Single changes to a nanobody against phosphoribosylpyrophosphate synthetase

Target, phosphoribosylpyrophosphate synthetase from Bacteroidota: MEYPETTLSETLNLLRKEGYLYDFNLRENLLHCSHNGEAFGPEDLVIDRVFRFEGDSNPDDAAVLYAISSPKVGLKGVLVDGFGISSNEDQHTWLAQVQKA

Starting nanobody, numbered sequentially rather than by an antibody scheme: QVQLVETGGGSVQAGDSLTLSCAASERTDSGFIMGWYRQVPGKEREPVAALIPATGVTNYADSVEGRFTISRDNAKNTMYLRMSSLKPEDTAVYYCAALMLGDSGKLKRYWGQGTQVTVSS

Structure prediction before any mutation:
């Protein structure tokens, strides 16, 4: 777990330079790539890095940025969580199935 | 302290469209996550739609996917929720919210006051 001293935008800029060019969202039990419409199951992915942005007075206000790669397809991208569209438990459970680097 | 003000709520019939607006008192382009929640009396607030300003990525609750669209106008500091094909079960108080970096370097979630949407069959 990494705790950056910088903003989400600065962290994303660094990851872009490392080749994490795509943006993901988790819906319907698949990780969707917003740029090309591809969707991935957890078995197709690797979580490379995790960045946590802590909440100030409410721990539920935290946000997490995941750097994720698909070795089979050669895609690298990011997933941002912190709004509860998938509940934190549902997203955490889904991401727990993903291999960590 | 950012203040959020929702407008655009009202009463409509099933199948109608309605667009909600959320004006922010300060710039939100450095915000982490912005979006809309809704609450039916006696139930917990549930997330409806989210937008990540830094990437433009949007996410939607399953119940609204394909019917609702979240967007943002950076120049006007305003977020929108376009709701189409409205159903009676979409009846709720709708809240906009922004998760932003506070003075401590940690995140704080800010809420609007809510706007009522009522959908009649």
């Amino acid at each position: 777990m990494e705790y950056p001293e910088t903003t989400l935008s600065e962290t994303l800029n660094l990851l872009r330079k490392e080749g994490y060019l795509y943006d993901f969202n988790l819906r319907e039990n698949l990780l969707h790539c917003s740029h090309n419409g591809e969707a991935f199951g957890p078995e197709d992915l690797v979580i490379d890095r995790v960045f946590r942005f802590e909440g100030d007075s409410n721990p539920d206000d935290a946000a997490v940025l995941y750097a994720i790669s698909s070795p089979k397809v050669g895609l690298k991208g990011v997933l941002v969580d912190g709004f509860g569209i998938s509940s934190n438990e549902d997203q955490h459970t889904w991401l727990a199935q993903v291999q960590k680097a | 302290q950012v203040q959020l003000v929702e407008t655009g709520g009202g009463s409509v019939q099933a199948g109608d469209s309605l667009t909600l607006s959320c004006a922010a008192s300060e710039r939100t382009d450095s915000g982490f996550i912005m979006g809309w929640y809704r609450q039916v009396p006696g139930k917990e607030r549930e997330p409806v739609a989210a937008l990540i300003p830094a990437t433009g990525v949007t996410n939607y609750a399953d119940s609204v996917e394909g019917r609702f669209t979240i967007s943002r106008d950076n120049a006007k500091n305003t977020m929108y929720l376009r709701m189409s094909s409205l159903k009676p079960e979409d009846t709720a108080v709708y809240y906009c919210a922004a998760l932003m970096l506070g003075d401590s370097g940690k995140l704080k979630r800010y809420w609007g006051q809510g706007t009522q949407v009522t959908v009649s069959s």

All structures and binding outcomes here are computed predictions, not measurements.

1. A54V, applied to the starting nanobody, yields a binder predicted to be about equivalent. In CDR2, A54 only grazes the target's helical residues L8, S9 and L12, while the larger valine rests against S9 and L12. The extra contact brings no evident gain, so the starting sequence remains the working design.

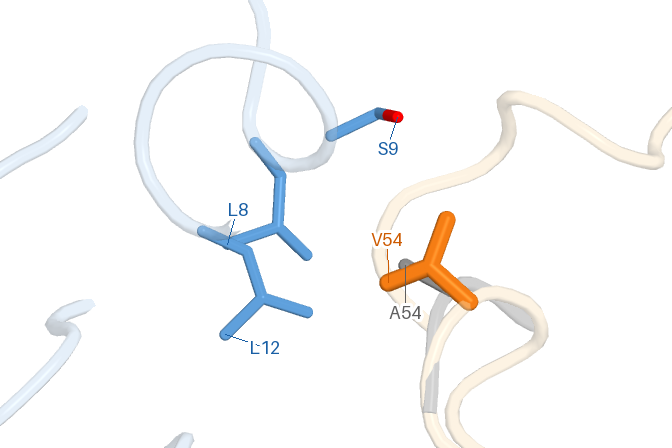
A54V beside target L8, S9 and L12, with the old side chain in gray, the new one in orange and target residues in blue. Dashes in these pictures mark polar contacts in a single prediction; the text goes by what most predictions agree on, which may be fewer bonds.

2. With L107R, the modelled complex seems much more loosely bound. L107, in CDR3, lies against target F53, A62 and A63, and its backbone hydrogen-bonds to the backbone of E54 and D56. The mutant cannot be placed reliably, so its contacts are unknown, but a long, charged side chain probably suits this nonpolar patch poorly. Leucine stays.

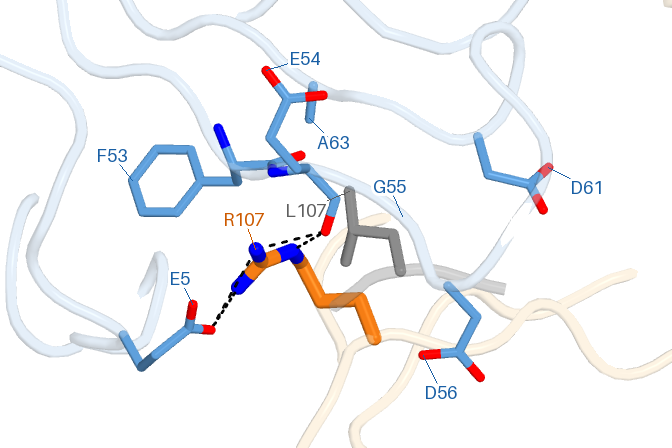
L107R with target F53, E54, G55, D56, D61 and A63.

3. Carrying T55V, the binder is expected to attach less firmly. T55, in CDR2, sits against target D23. Valine has nearly the same shape but replaces the hydroxyl with a methyl group, which may be less welcome beside a carboxylate. With no dependable structure for the mutant, that remains a guess. Threonine is kept.

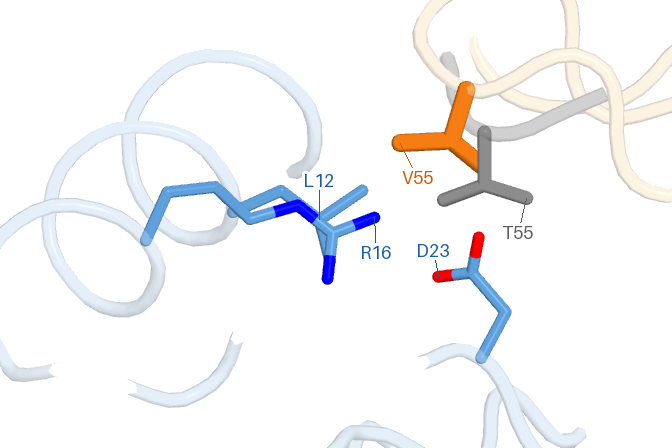
T55V with target L12, R16 and D23.

4. The A54R mutant is set against the working design, and its predicted binding is inferior. Where alanine lightly touches target L8, S9 and L12, arginine leaves the binding arrangement uncertain. Since valine is tolerated, this spot by the helix seems to accept a little extra bulk, but perhaps not such length or charge. Alanine stays.

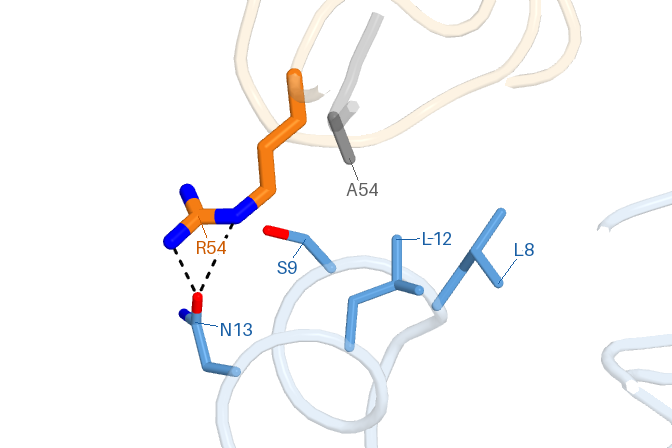
A54R with target L8, S9, L12 and N13.

5. Should V57N be made, predicted recognition of the target improves greatly. Valine at this CDR2 position simply leans on target D23. Asparagine keeps that contact and adds hydrogen bonds to target N25 and S34, although the binder's N59 gives up its own bond to N25. A compact, neutral amide can both donate and accept hydrogen bonds, which plausibly suits this polar surface. V57N enters the working design.

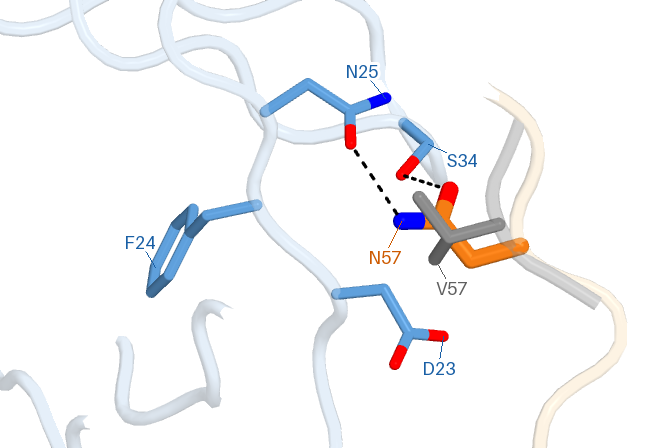
V57N with target D23, F24, N25 and S34.

6. K108L yields a binder predicted to be much looser than the working design, which now carries N57. K108, in CDR3, only brushes target D61, whereas leucine settles against D56. Over in CDR2, N57 touches target N25 without hydrogen-bonding to it, the T58 backbone loses its bond to N25, and N59 loses contact with it too. Removing a positive charge near the acidic loop may shift the whole binder, so even a lightly engaged lysine can matter. The change is dropped.

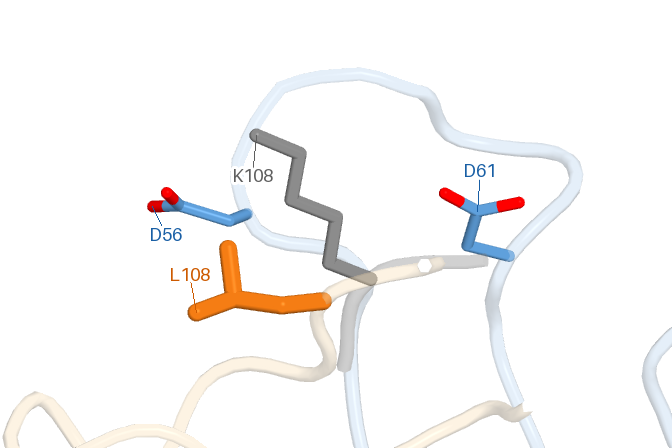
K108L with target D56 and D61.

7. With I52T, the computed complex seems more loosely bound. I52, in CDR2, makes a hydrophobic contact with target V80. The smaller, more polar threonine loses it and only skims L8. A contact gained between the binder's N59 and target I85 apparently cannot compensate, and isoleucine is retained.

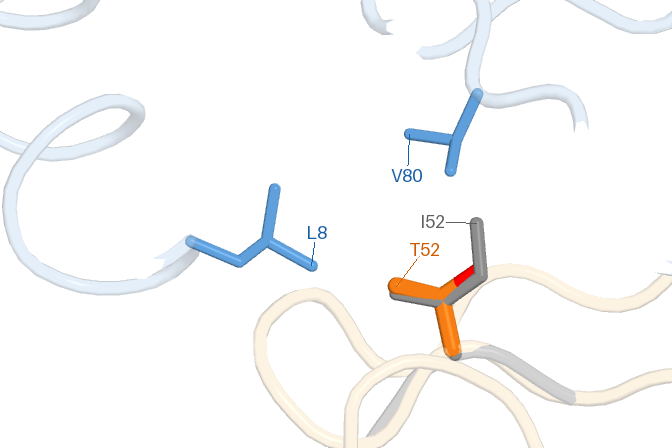
I52T with target L8 and V80.

8. Carrying N57D, the binder is predicted to attach far less firmly. Aspartate matches asparagine in size, but it cannot donate hydrogen bonds and would bring a negative charge next to target D23. Repulsion is a reasonable inference, though no trustworthy structure shows what becomes of the bonds to N25 and S34. The working design keeps N57.

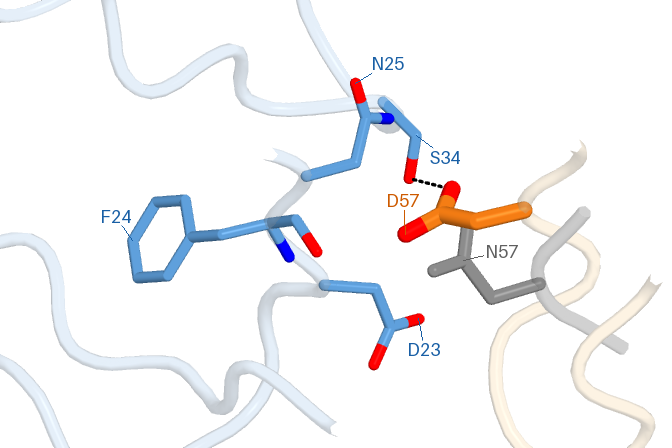
N57D with target D23, F24, N25 and S34.

9. The N57R mutant is compared with the working design, and its modelled binding is far inferior. A positive charge might look like a natural partner for target D23, yet the mutant finds no well-defined placement. Arginine may be too long for the site where asparagine reaches N25 and S34. With both charges faring badly, the neutral amide stays.

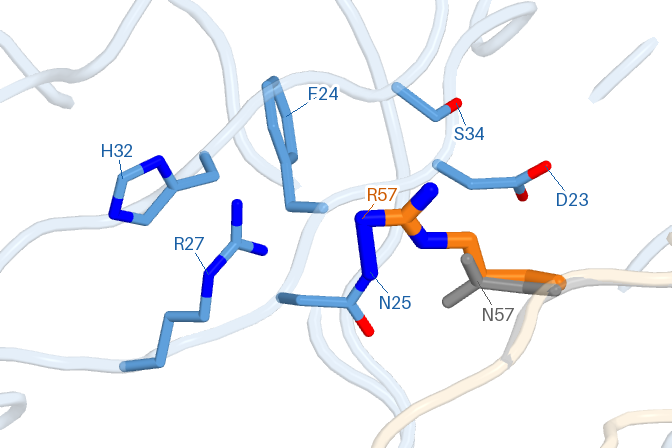
N57R with target D23, F24, N25, R27, H32 and S34.

10. Should G102N be made, recognition is expected to deteriorate sharply. G102, in CDR3, has no lasting contact with the target. Asparagine gains a hydrogen bond to target D56, while the binder's F32 loses touch with A63. These contacts hardly explain so large a drop; the loop may need a backbone shape that glycine adopts more easily. Glycine is kept.

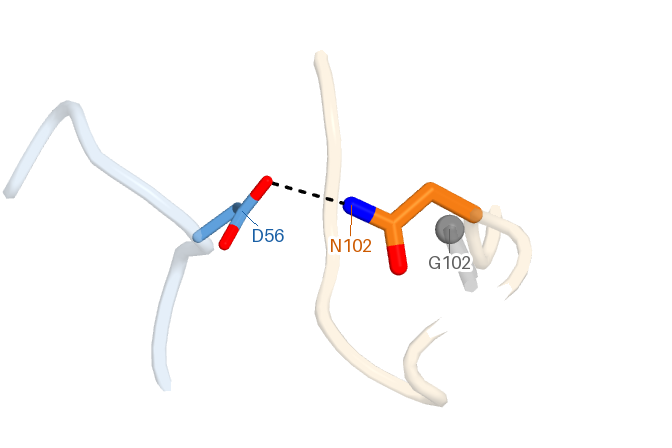
G102N with target D56.

11. N57F, applied to the working design, yields a much looser binder in the prediction. The ring lies along target D23, F24 and N25 but cannot make asparagine's hydrogen bonds. The binder's T58 also loses its backbone bond to N25, while N59 gains contact with I85. Nonpolar bulk seems a poor exchange for polar pairing on this strand, and the change is discarded.

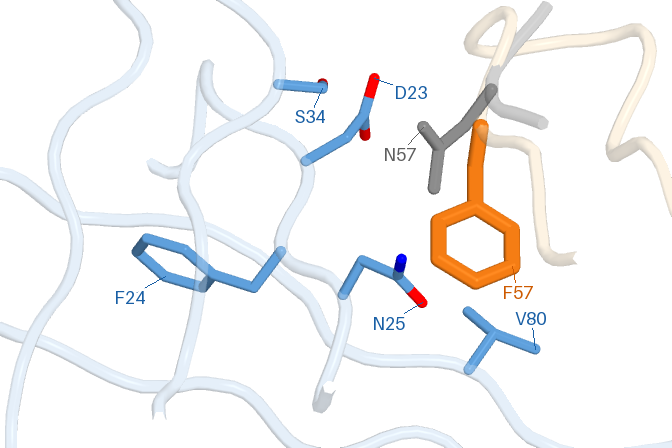
N57F with target D23, F24, N25, S34 and V80.

12. With F32E, the modelled complex seems more tightly bound. F32, in CDR1, rests on target L8, F53 and A63. Glutamate keeps only L8 among these, but hydrogen-bonds to both the side chain and the backbone of S9. That residue lies near the start of a helix, where exposed backbone NH groups often welcome a carboxylate, which may explain the gain. Elsewhere, the binder's I33 trades target G82 for L8, L99 picks up G82, and N59 meets I85. F32E joins V57N in the working design.

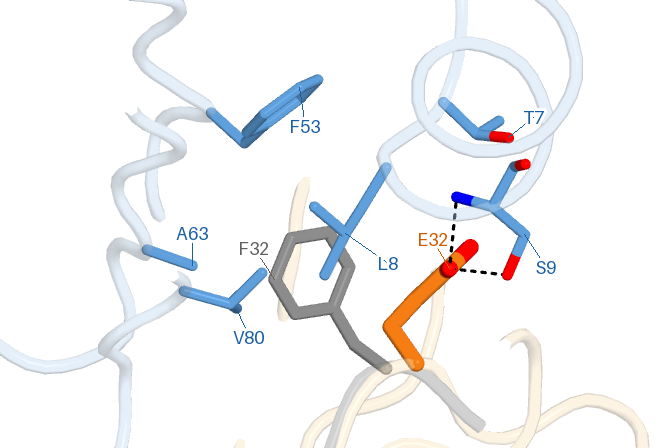
F32E with target T7, L8, S9, F53, A63 and V80.

13. Carrying E32S, the binder is expected to attach far less firmly. Serine loses the hydrogen bonds to target S9 and scarcely reaches L8. The binder's A54, T55 and L99 also come away from target S9, L12 and F83, respectively. Polarity alone is evidently not enough: serine seems too short to provide either glutamate's bonds or phenylalanine's nonpolar contacts. E32 stays.

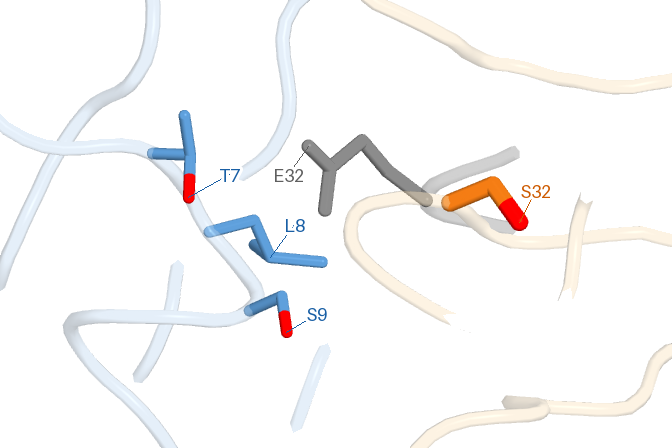
E32S with target T7, L8 and S9.

14. The L107R mutant, now made with N57 and E32 in place, is set against the working design, and its predicted binding is far inferior. Arginine still touches target F53, keeps the backbone bond to D56 and adds a hydrogen bond to the backbone of T6. However, it loses A62, A63 and the backbone bond to E54. The binder's E32 also lets go of target S9, and G82 is contacted by I33 instead of L99. Matching outcomes in both backgrounds suggest that this patch needs leucine's nonpolar fit, and leucine remains.

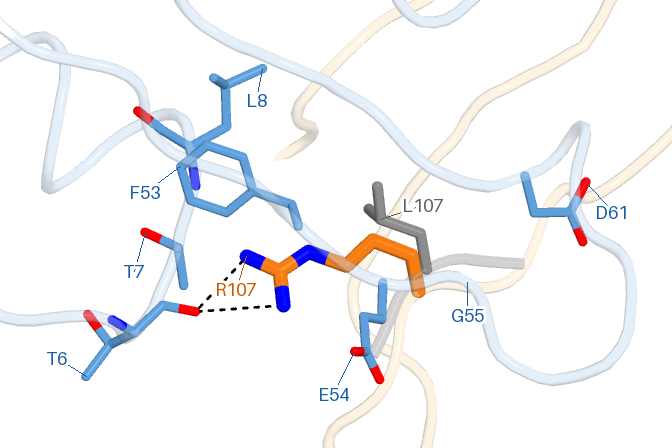
L107R with target T6, T7, L8, F53, E54, G55 and D61.

15. Should L99G be made, computed recognition deteriorates greatly. L99, in CDR3, lies against target D61, G82 and F83, whereas glycine retains only a faint touch on F83. The binder's R109 gains contact with F83, but A50 loses it, I33 leaves L8, and N57 loses its hydrogen bond to N25. Removing the side chain probably opens a gap and loosens the loop. Leucine is retained.

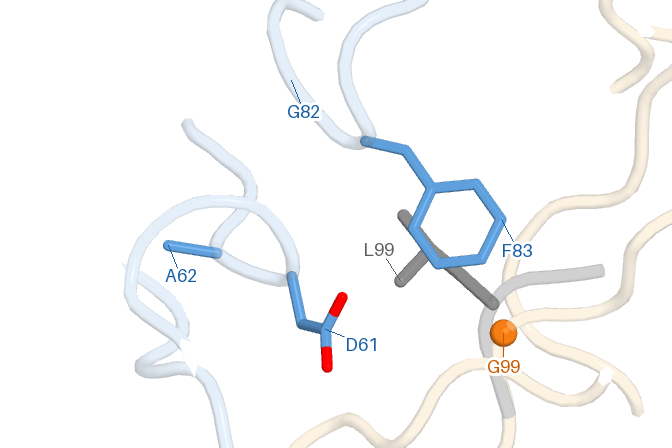
L99G with target D61, A62, G82 and F83.

16. N57Y yields a binder predicted to be looser. Like asparagine, tyrosine contacts target D23 and hydrogen-bonds to N25; it also reaches V80 and bonds to the backbone of F24. The binder's I52 gains L8 and L12, and N59 bonds to N25. Against this, E32 no longer rests on target L8, and L107 leaves A62 and A63. The large ring may win its local contacts by displacing the binder elsewhere. Asparagine stays.

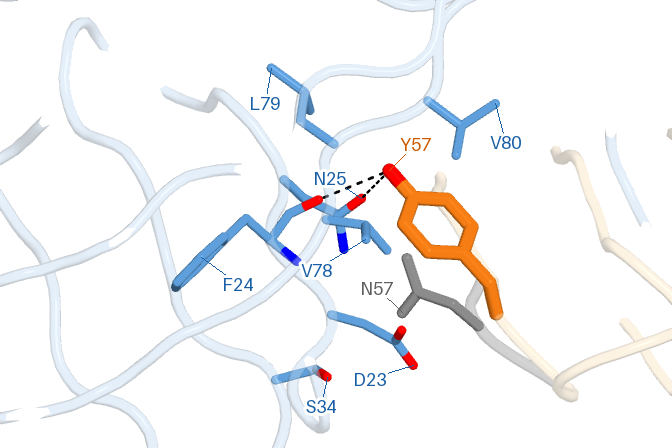
N57Y with target D23, F24, N25, S34, V78, L79 and V80.

17. With N57K, the predicted complex seems far more loosely bound. Lysine preserves the contact with target D23 and the hydrogen bond to N25, and adds a bond to the backbone of F24. The binder's I33 gains G82, but L99 loses G82 and F83, and L107 loses A62. As with tyrosine, bonding to N25 is not sufficient, perhaps because a longer side chain unsettles the fit of CDR3. The change is not kept.

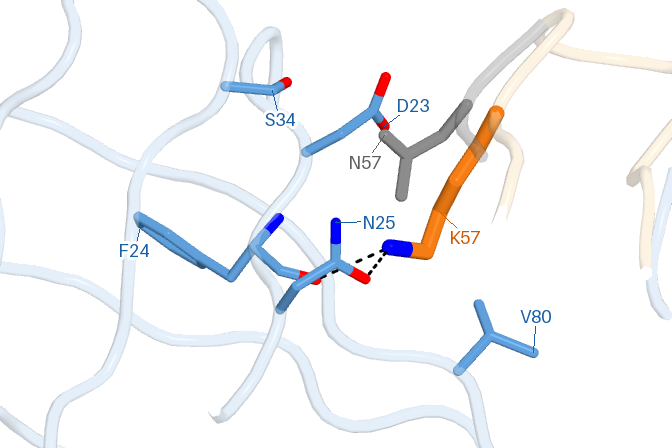
N57K with target D23, F24, N25, S34 and V80.

The best design overall carries V57N and F32E, and is predicted to bind far better than the starting nanobody, with a confidently modelled interface: QVQLVETGGGSVQAGDSLTLSCAASERTDSGEIMGWYRQVPGKEREPVAALIPATGNTNYADSVEGRFTISRDNAKNTMYLRMSSLKPEDTAVYYCAALMLGDSGKLKRYWGQGTQVTVSS

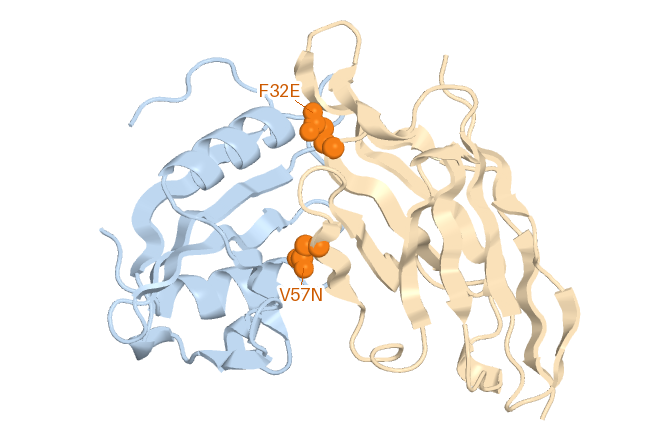
The whole final complex, with the target in pale blue, the binder in pale orange and the changed side chains, E32 and N57, as orange spheres.

For this target, the predictions favor a nonpolar center bordered by well-fitted polar contacts. Target F83 is surrounded by the binder's I33, Y37, P47, A50, A97 and L99, with Y37 also bonding to its backbone. Of these, only L99 is varied, and its bulk appears important. Hydrophobic side chains are also favored at binder position 52, against target V80, and at 107, against F53, A62 and A63.

At the borders, the predictions favor a compact, neutral amide at binder position 57, beside target D23 and N25, and a glutamate at 32 that reaches S9. The target's acidic loop is met by the binder's S104, which hydrogen-bonds to D56, and by K106 and R109, which form salt bridges with E54 and D61, though none of these is varied. Lysine at 108, glycine at 102 and threonine at 55, which ends up against target L12 and R16, each outperform the one alternative tried. Position 54 accepts alanine or valine.

The predictions argue against charged or bulky side chains at binder position 57, arginine at 54 or 107, and shrinking 32, 52 or 99. They also caution against judging a change by its new hydrogen bonds alone, since several mutants gain one locally while losing contacts elsewhere.